Biochemist: The target is an HTH psq-type domain-containing protein from Bacteroides.

Target sequence: MEEKREVIEISLNLQREIAKVFKVTERTVQSAMRFETQSPTARILRAYALNHGAEQFKITTIKVKVENPYREKITL

Starting minibinder sequence: SREERRAVERYARLFLRAIENGDEDQIINILSKVRHKNFAPIMEIVAKRASRKKIRRSAKKIARKLRKMEAAGDFAGAPLIILNMILEVLREEQ

Structural biologist: All the structures and changes in binding here are computational predictions, not measurements.

Biochemist: The first trial is G77A, in a loop of the binder. What happens?

Structural biologist: Predicted affinity decreases. G77 forms a backbone-to-backbone hydrogen bond with the target's V21, and the alanine variant has no reliably predicted binding arrangement. Alanine can make the same bond in principle, so I infer that the loop needs glycine's small size or backbone freedom. The starting design remains the baseline.

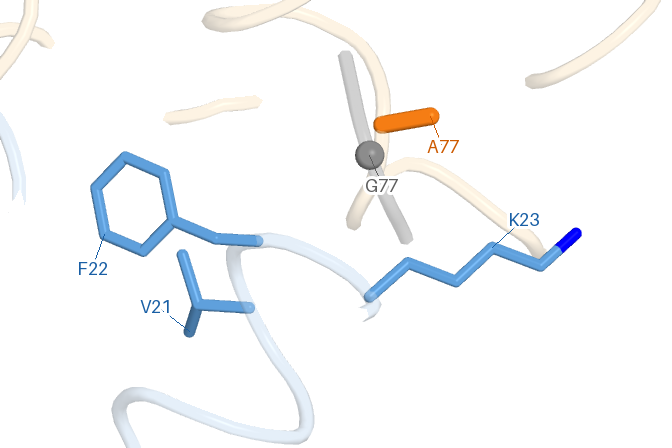
G77A laid onto the earlier design's pose near target V21, F22 and K23, with the old side chain gray, the new one orange and target residues blue. Throughout, dashed lines are the polar contacts of just the one model drawn; only those that persist from model to model count as bonds in the text.

Biochemist: What about L87V, in the binder's fifth helix?

Structural biologist: It is predicted to be tolerated, with little change. Leucine rests against the target's P40, while the shorter valine only grazes it. Close packing here seems dispensable, but with no gain, the baseline keeps leucine.

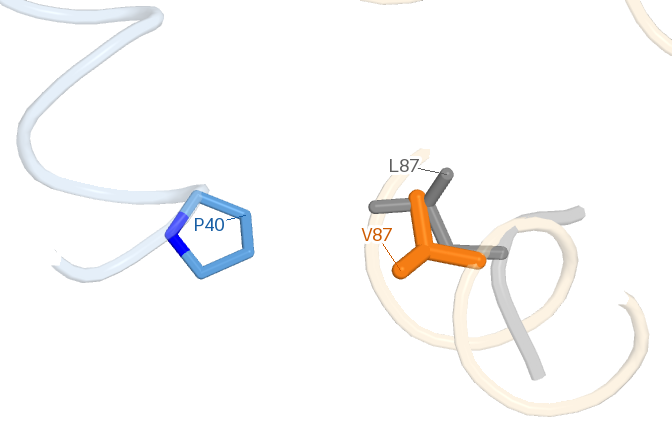
L87V beside target P40.

Biochemist: And L83F/R91A, in the same helix?

Structural biologist: The pair is predicted to be damaging and is dropped. L83 packs against the target's P40 and I44, and R91 lies near the like-charged R43 of the target. The variant's placement is uncertain. A rigid ring might fit poorly where leucine sat, outweighing any relief of repulsion, but neither replacement is tested alone.

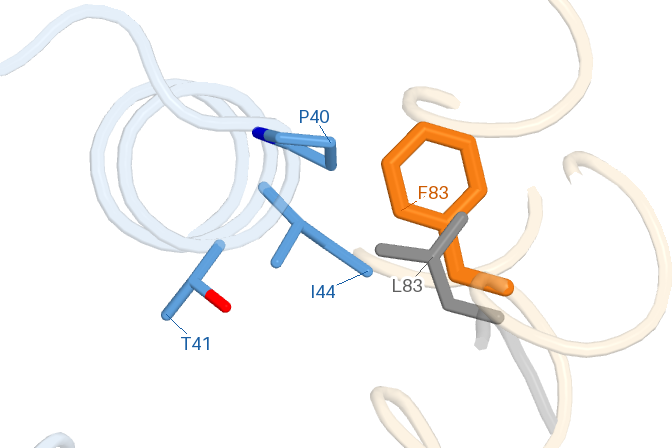
L83F with target P40, T41 and I44.

Biochemist: How does D25S fare, in the second helix?

Structural biologist: Predicted affinity is essentially unchanged. The aspartate's salt bridge with the target's R43 becomes a hydrogen bond from serine, suggesting that a neutral polar partner can suffice. The baseline retains D25.

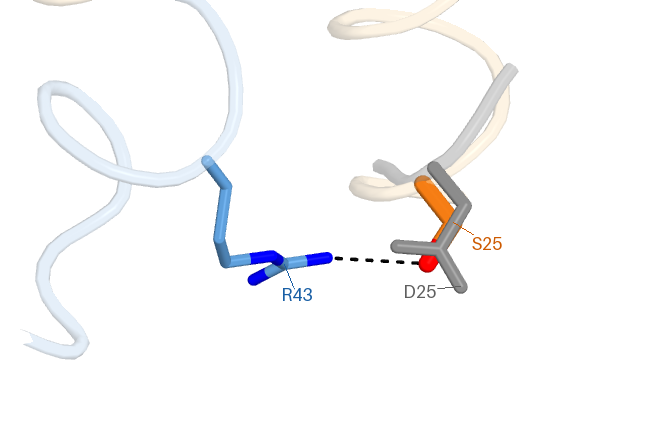
D25S next to target R43.

Biochemist: What does A76Y do in the loop?

Structural biologist: It makes no real difference to predicted affinity and is not kept. Alanine only brushes the target's K20, V21 and K23. Tyrosine lies against both lysines and hydrogen-bonds to K20, yet those added contacts bring no net benefit.

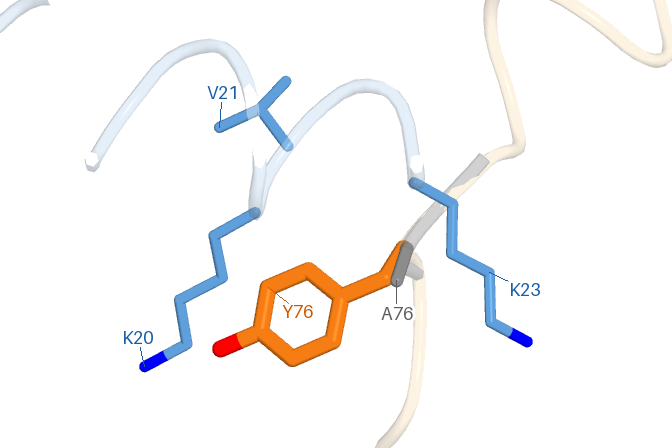
A76Y with target K20, V21 and K23.

Biochemist: Back in the fifth helix, what about L87Q?

Structural biologist: Predicted affinity falls, so leucine stays. It offers the target's P40 a nonpolar surface, and with glutamine the complex cannot be placed with confidence. Since valine is tolerated, hydrophobic character probably matters more here than reach.

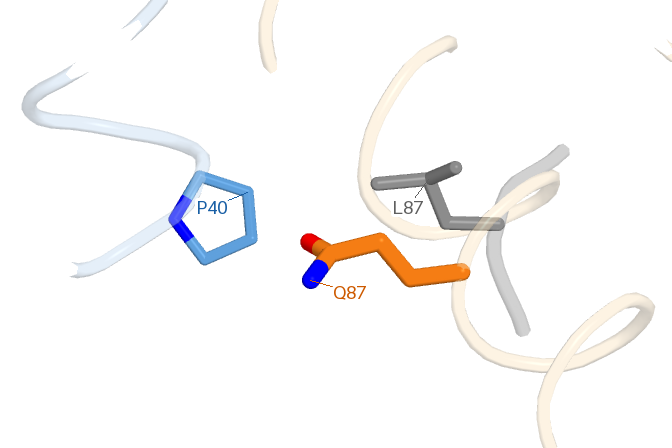
L87Q beside target P40.

Biochemist: How about S32E, in the second helix?

Structural biologist: That replacement is predicted to be damaging and is discarded. Serine sits against the target's A47 and Y48 and hydrogen-bonds to its N51. The glutamate variant gives no dependable picture of the interface, though a longer, charged side chain may be hard to fit so close to the target helix.

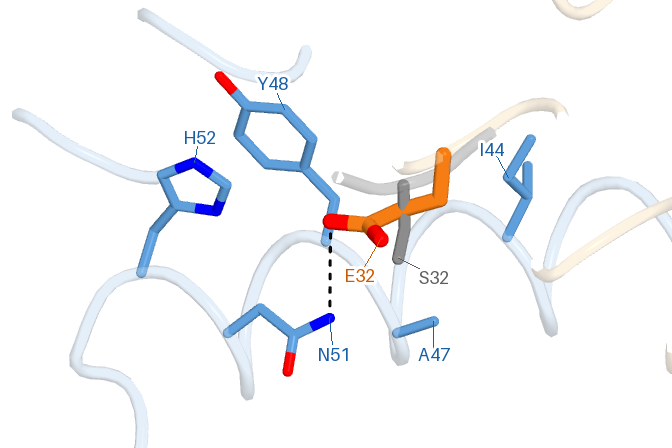
S32E with target I44, A47, Y48, N51 and H52.

Biochemist: And K33M/L87R, spanning the second and fifth helices?

Structural biologist: Predicted affinity decreases, and the baseline stands. K33 packs against the target's N51 and L87 against its P40, but where their replacements would sit is unclear. Arginine at 87 would fit the idea that polar groups are unwelcome there, although K33M could also contribute.

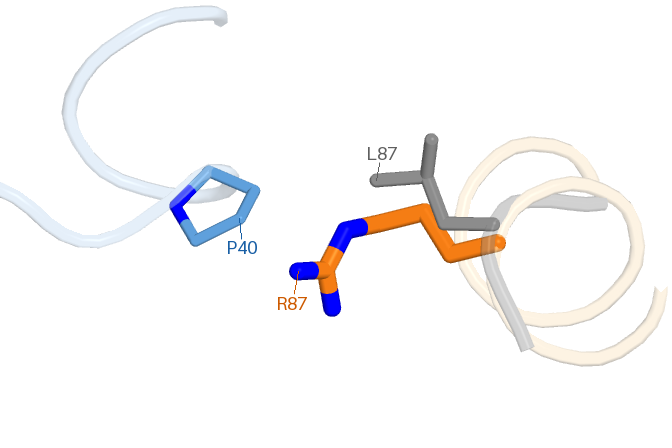
L87R beside target P40.

Biochemist: What happens with M85R, in the fifth helix?

Structural biologist: Predicted affinity increases, and this variant becomes the baseline. Neither methionine nor arginine makes lasting contact with the target. Elsewhere, the binder's E24 actually loses its salt bridge to the target's R43. The contacts do not explain the gain, which may arise within the binder itself.

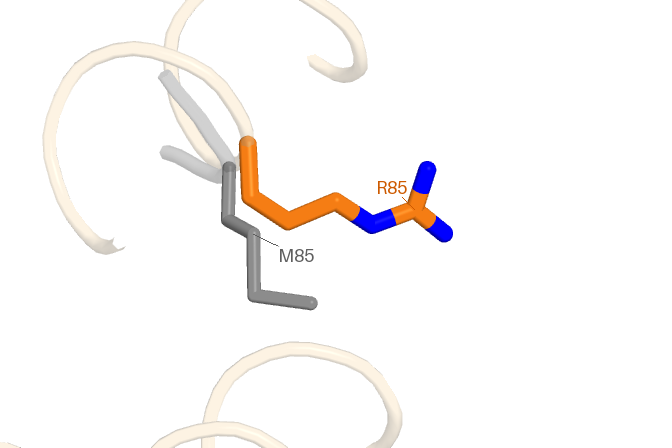
M85R, with no target residue close enough to be drawn.

Biochemist: Next is A76L/L80M, in the loop and the helix after it. What is the result?

Structural biologist: The combination is predicted to be damaging and is not carried forward. Leucine at 76 packs against the target's K20 and K23, which alanine only skims. Methionine at 80 meets the target's F22 and T41, just as leucine does. Its greater flexibility might be a cost, but the contacts show no clear cause and the two effects cannot be separated.

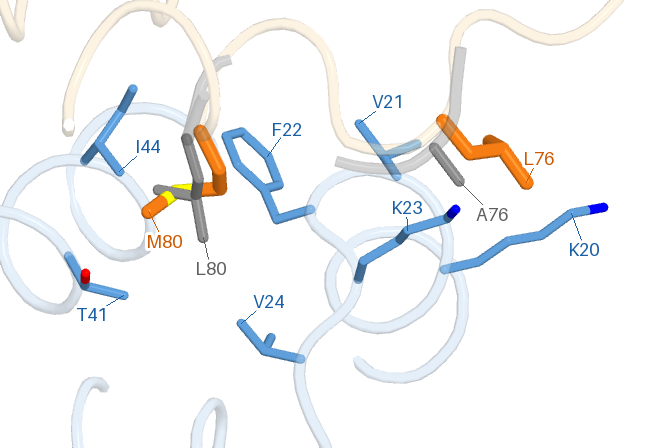
A76L/L80M with target K20, V21, F22, K23, V24, T41 and I44.

Biochemist: What about E24M/D25Q, in the second helix?

Structural biologist: Predicted affinity goes down, so both acidic residues stay. Position 24 only grazes the target's R43 before and after, while position 25 trades its salt bridge for a hydrogen bond. The binder's R91 also no longer sits close to R43. Serine made a similar trade at 25 without penalty in the starting design, so removing both negative charges near R43 may be the problem.

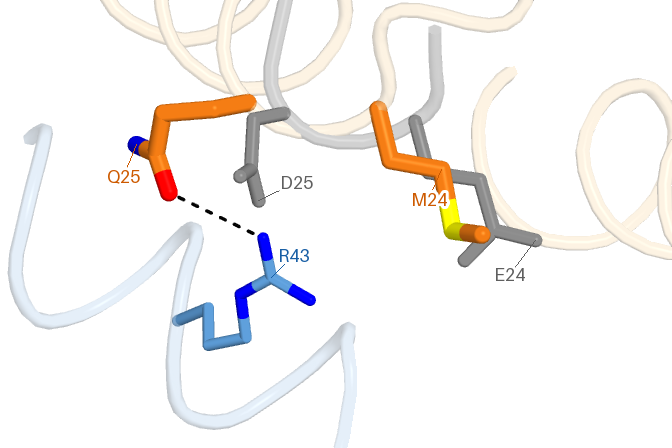
E24M/D25Q next to target R43.

Biochemist: And G77V/L80H, in the loop and fifth helix?

Structural biologist: Predicted affinity decreases sharply, and the pair is dropped. The baseline has G77 bonded to the backbone of the target's V21, and L80 against its F22 and T41. No trustworthy arrangement emerges for the variant. Branched valine could strain the loop, and histidine brings polarity to a largely nonpolar contact; either or both could be responsible.

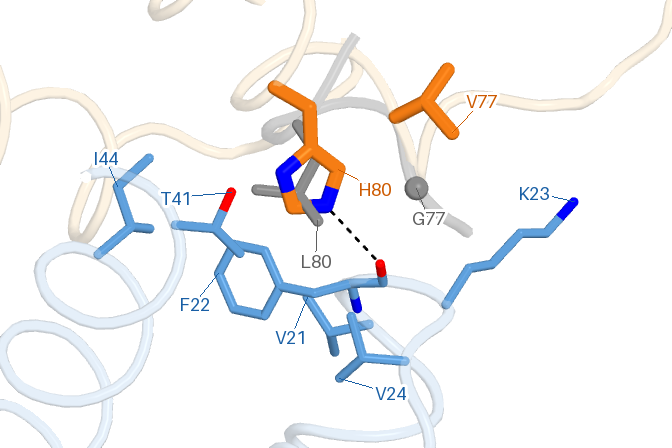
G77V/L80H with target V21, F22, K23, V24, T41 and I44.

Biochemist: What does S32W do in the second helix?

Structural biologist: It is predicted to be damaging, so serine remains. In this baseline, serine touches the target's A47 and hydrogen-bonds to N51. Tryptophan spreads across I44, A47, Y48 and N51, but the hydrogen bond disappears and the binder's L83 loses contact with I44. Taken with glutamate, this suggests a site suited to a small side chain.

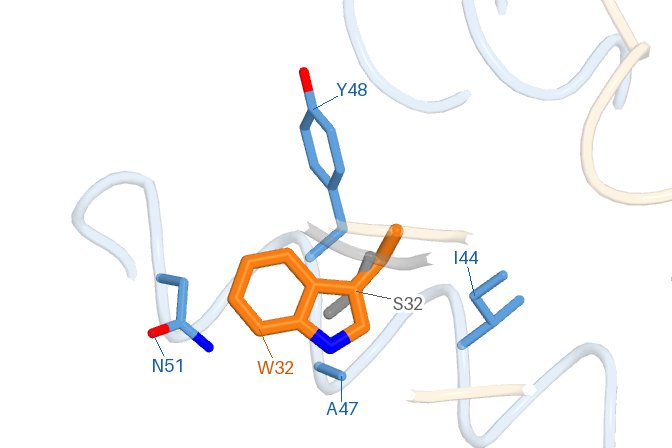
S32W with target I44, A47, Y48 and N51.

Biochemist: How does H36L fare, in the third helix?

Structural biologist: The replacement is predicted to be advantageous and joins M85R in the baseline. Histidine and leucine both pack against the target's V21. The partner is the same, but nonpolar leucine is probably a better match for valine's methyl groups than a polar ring is.

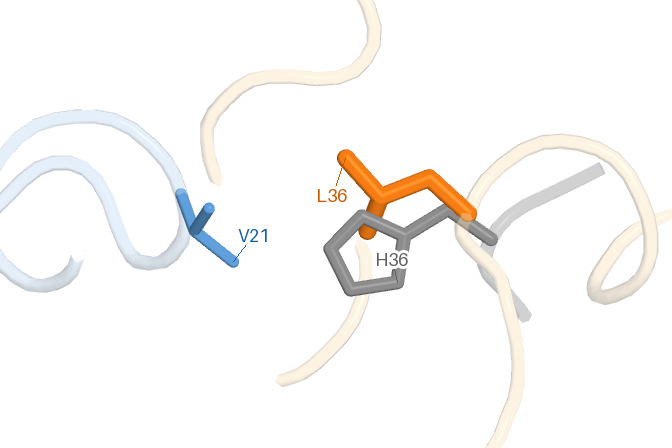
H36L beside target V21.

Biochemist: What about I82V, in the fifth helix?

Structural biologist: Predicted affinity rises, and the baseline takes it on. Neither side chain has a persistent target contact. Elsewhere, the binder's I28 gains contact with the target's P40, while the binder's L31 loses contact with I44. Removing a methyl group may let the helices settle differently, though that is an inference.

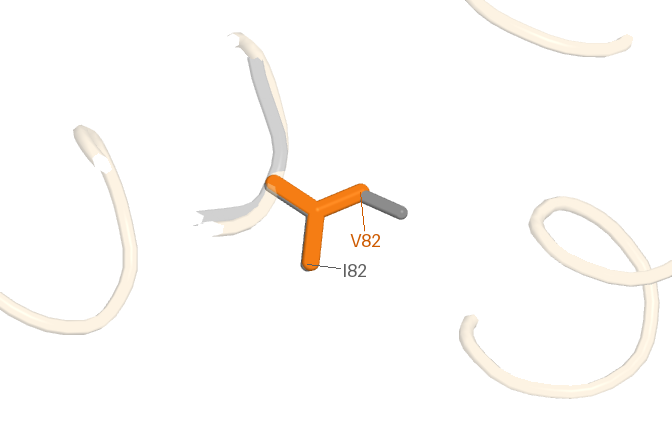
I82V, with no target residue close enough to be drawn.

Biochemist: And G77F, in the loop?

Structural biologist: There is a large decrease in predicted affinity, and glycine stays. In place of a complex with G77 hydrogen-bonded to the target's V21, we get no credible binding geometry. Every variant tried at 77 is consistent with a close backbone approach that leaves little room for a side chain.

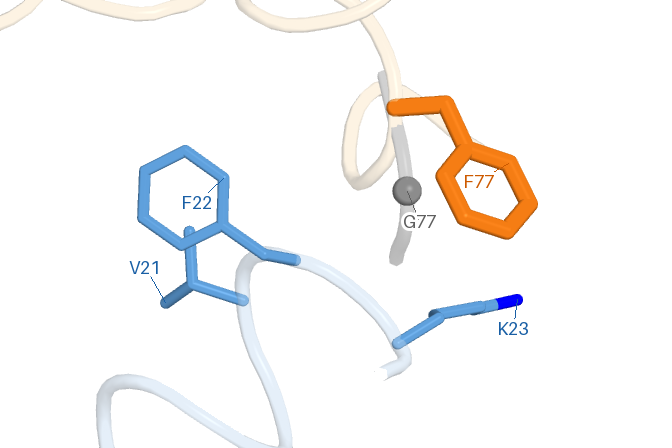
G77F with target V21, F22 and K23.

Biochemist: What happens with E88A, in the fifth helix?

Structural biologist: It is predicted to be neutral and is not adopted. Neither residue engages the target consistently, so this charge seems to matter little to the interface.

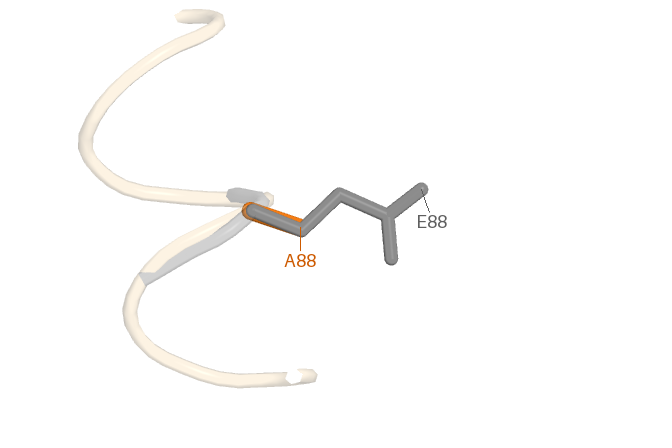
E88A, with no target residue close enough to be drawn.

Biochemist: How about A12S, in the first helix?

Structural biologist: Predicted affinity stays about level. Alanine makes no regular contact with the target, and adding a hydroxyl creates none. The baseline keeps A12.

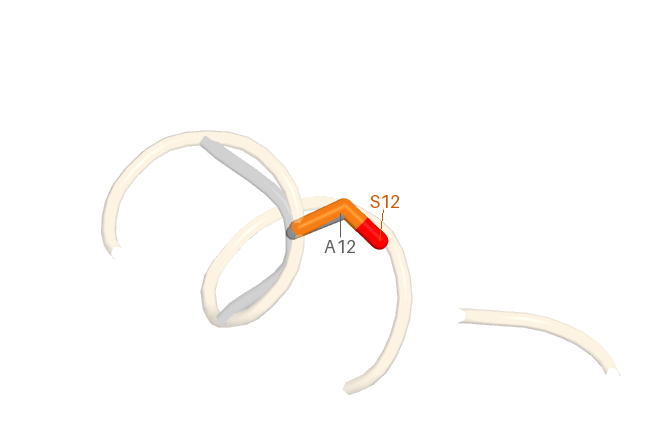
A12S, with no target residue close enough to be drawn.

Biochemist: And F75L/A76S, both in the loop?

Structural biologist: Together they are predicted to be advantageous and enter the baseline. F75 grazes the target's V21, whereas leucine has no sustained contact. Serine, like alanine, lightly touches the target's K20, V21 and K23. These contacts do not account for the gain. The loop may sit more comfortably, but neither replacement can be credited alone.

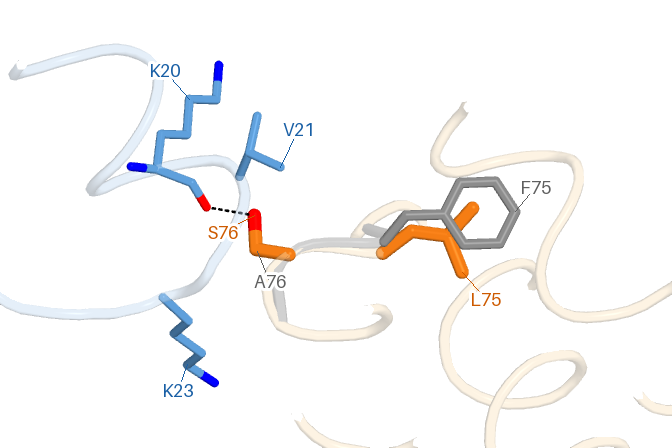
F75L/A76S with target K20, V21 and K23.

Biochemist: Which design is best overall?

Structural biologist: The one carrying H36L/F75L/A76S/I82V/M85R. Its predicted affinity is far higher than the starting design's, and its interface is modelled with confidence.

Final sequence: SREERRAVERYARLFLRAIENGDEDQIINILSKVRLKNFAPIMEIVAKRASRKKIRRSAKKIARKLRKMEAAGDLSGAPLIVLNRILEVLREEQ

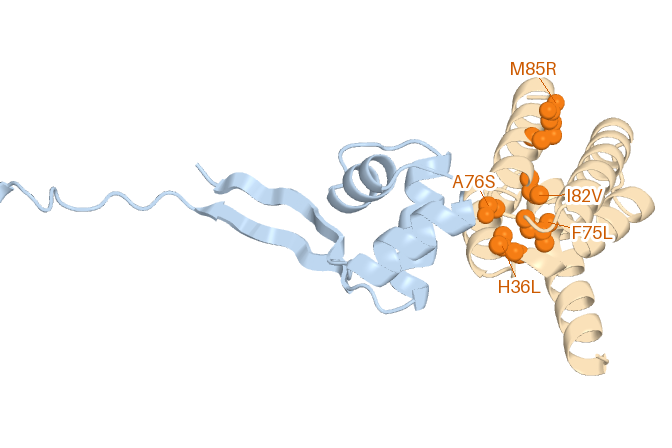
The whole final complex, with the target pale blue, the binder pale orange and side chains that differ from the start as orange spheres.

Biochemist: So what does this target want from a binder?

Structural biologist: The predictions favor aliphatic side chains over its nonpolar surface. The binder's L36 meets the target's V21, P79 meets F22, and L80 lies against F22 and T41. The binder's I28 and L83 cover P40 and I44, with I28 also touching R43. Position 87, beside P40, favors a hydrophobic residue, either leucine or valine.

Around that surface, they favor glycine at binder position 77 for the backbone bond to V21, and a small serine at 32, against A47 and bonded to N51. The target's R43 suits a polar partner at 25, with some negative charge retained at 24 or 25. Positions with no steady target contact also deserve attention, since V82 and R85 each raise predicted affinity.

They disfavor larger residues at 77, bulky or charged ones at 32, and polar ones at 87. Replacing L80 or L83 also looks risky, though that evidence comes only from paired replacements. Extra contact alone is no reason to add bulk: tyrosine at 76 and tryptophan at 32 both touch more of the target without improving predicted affinity.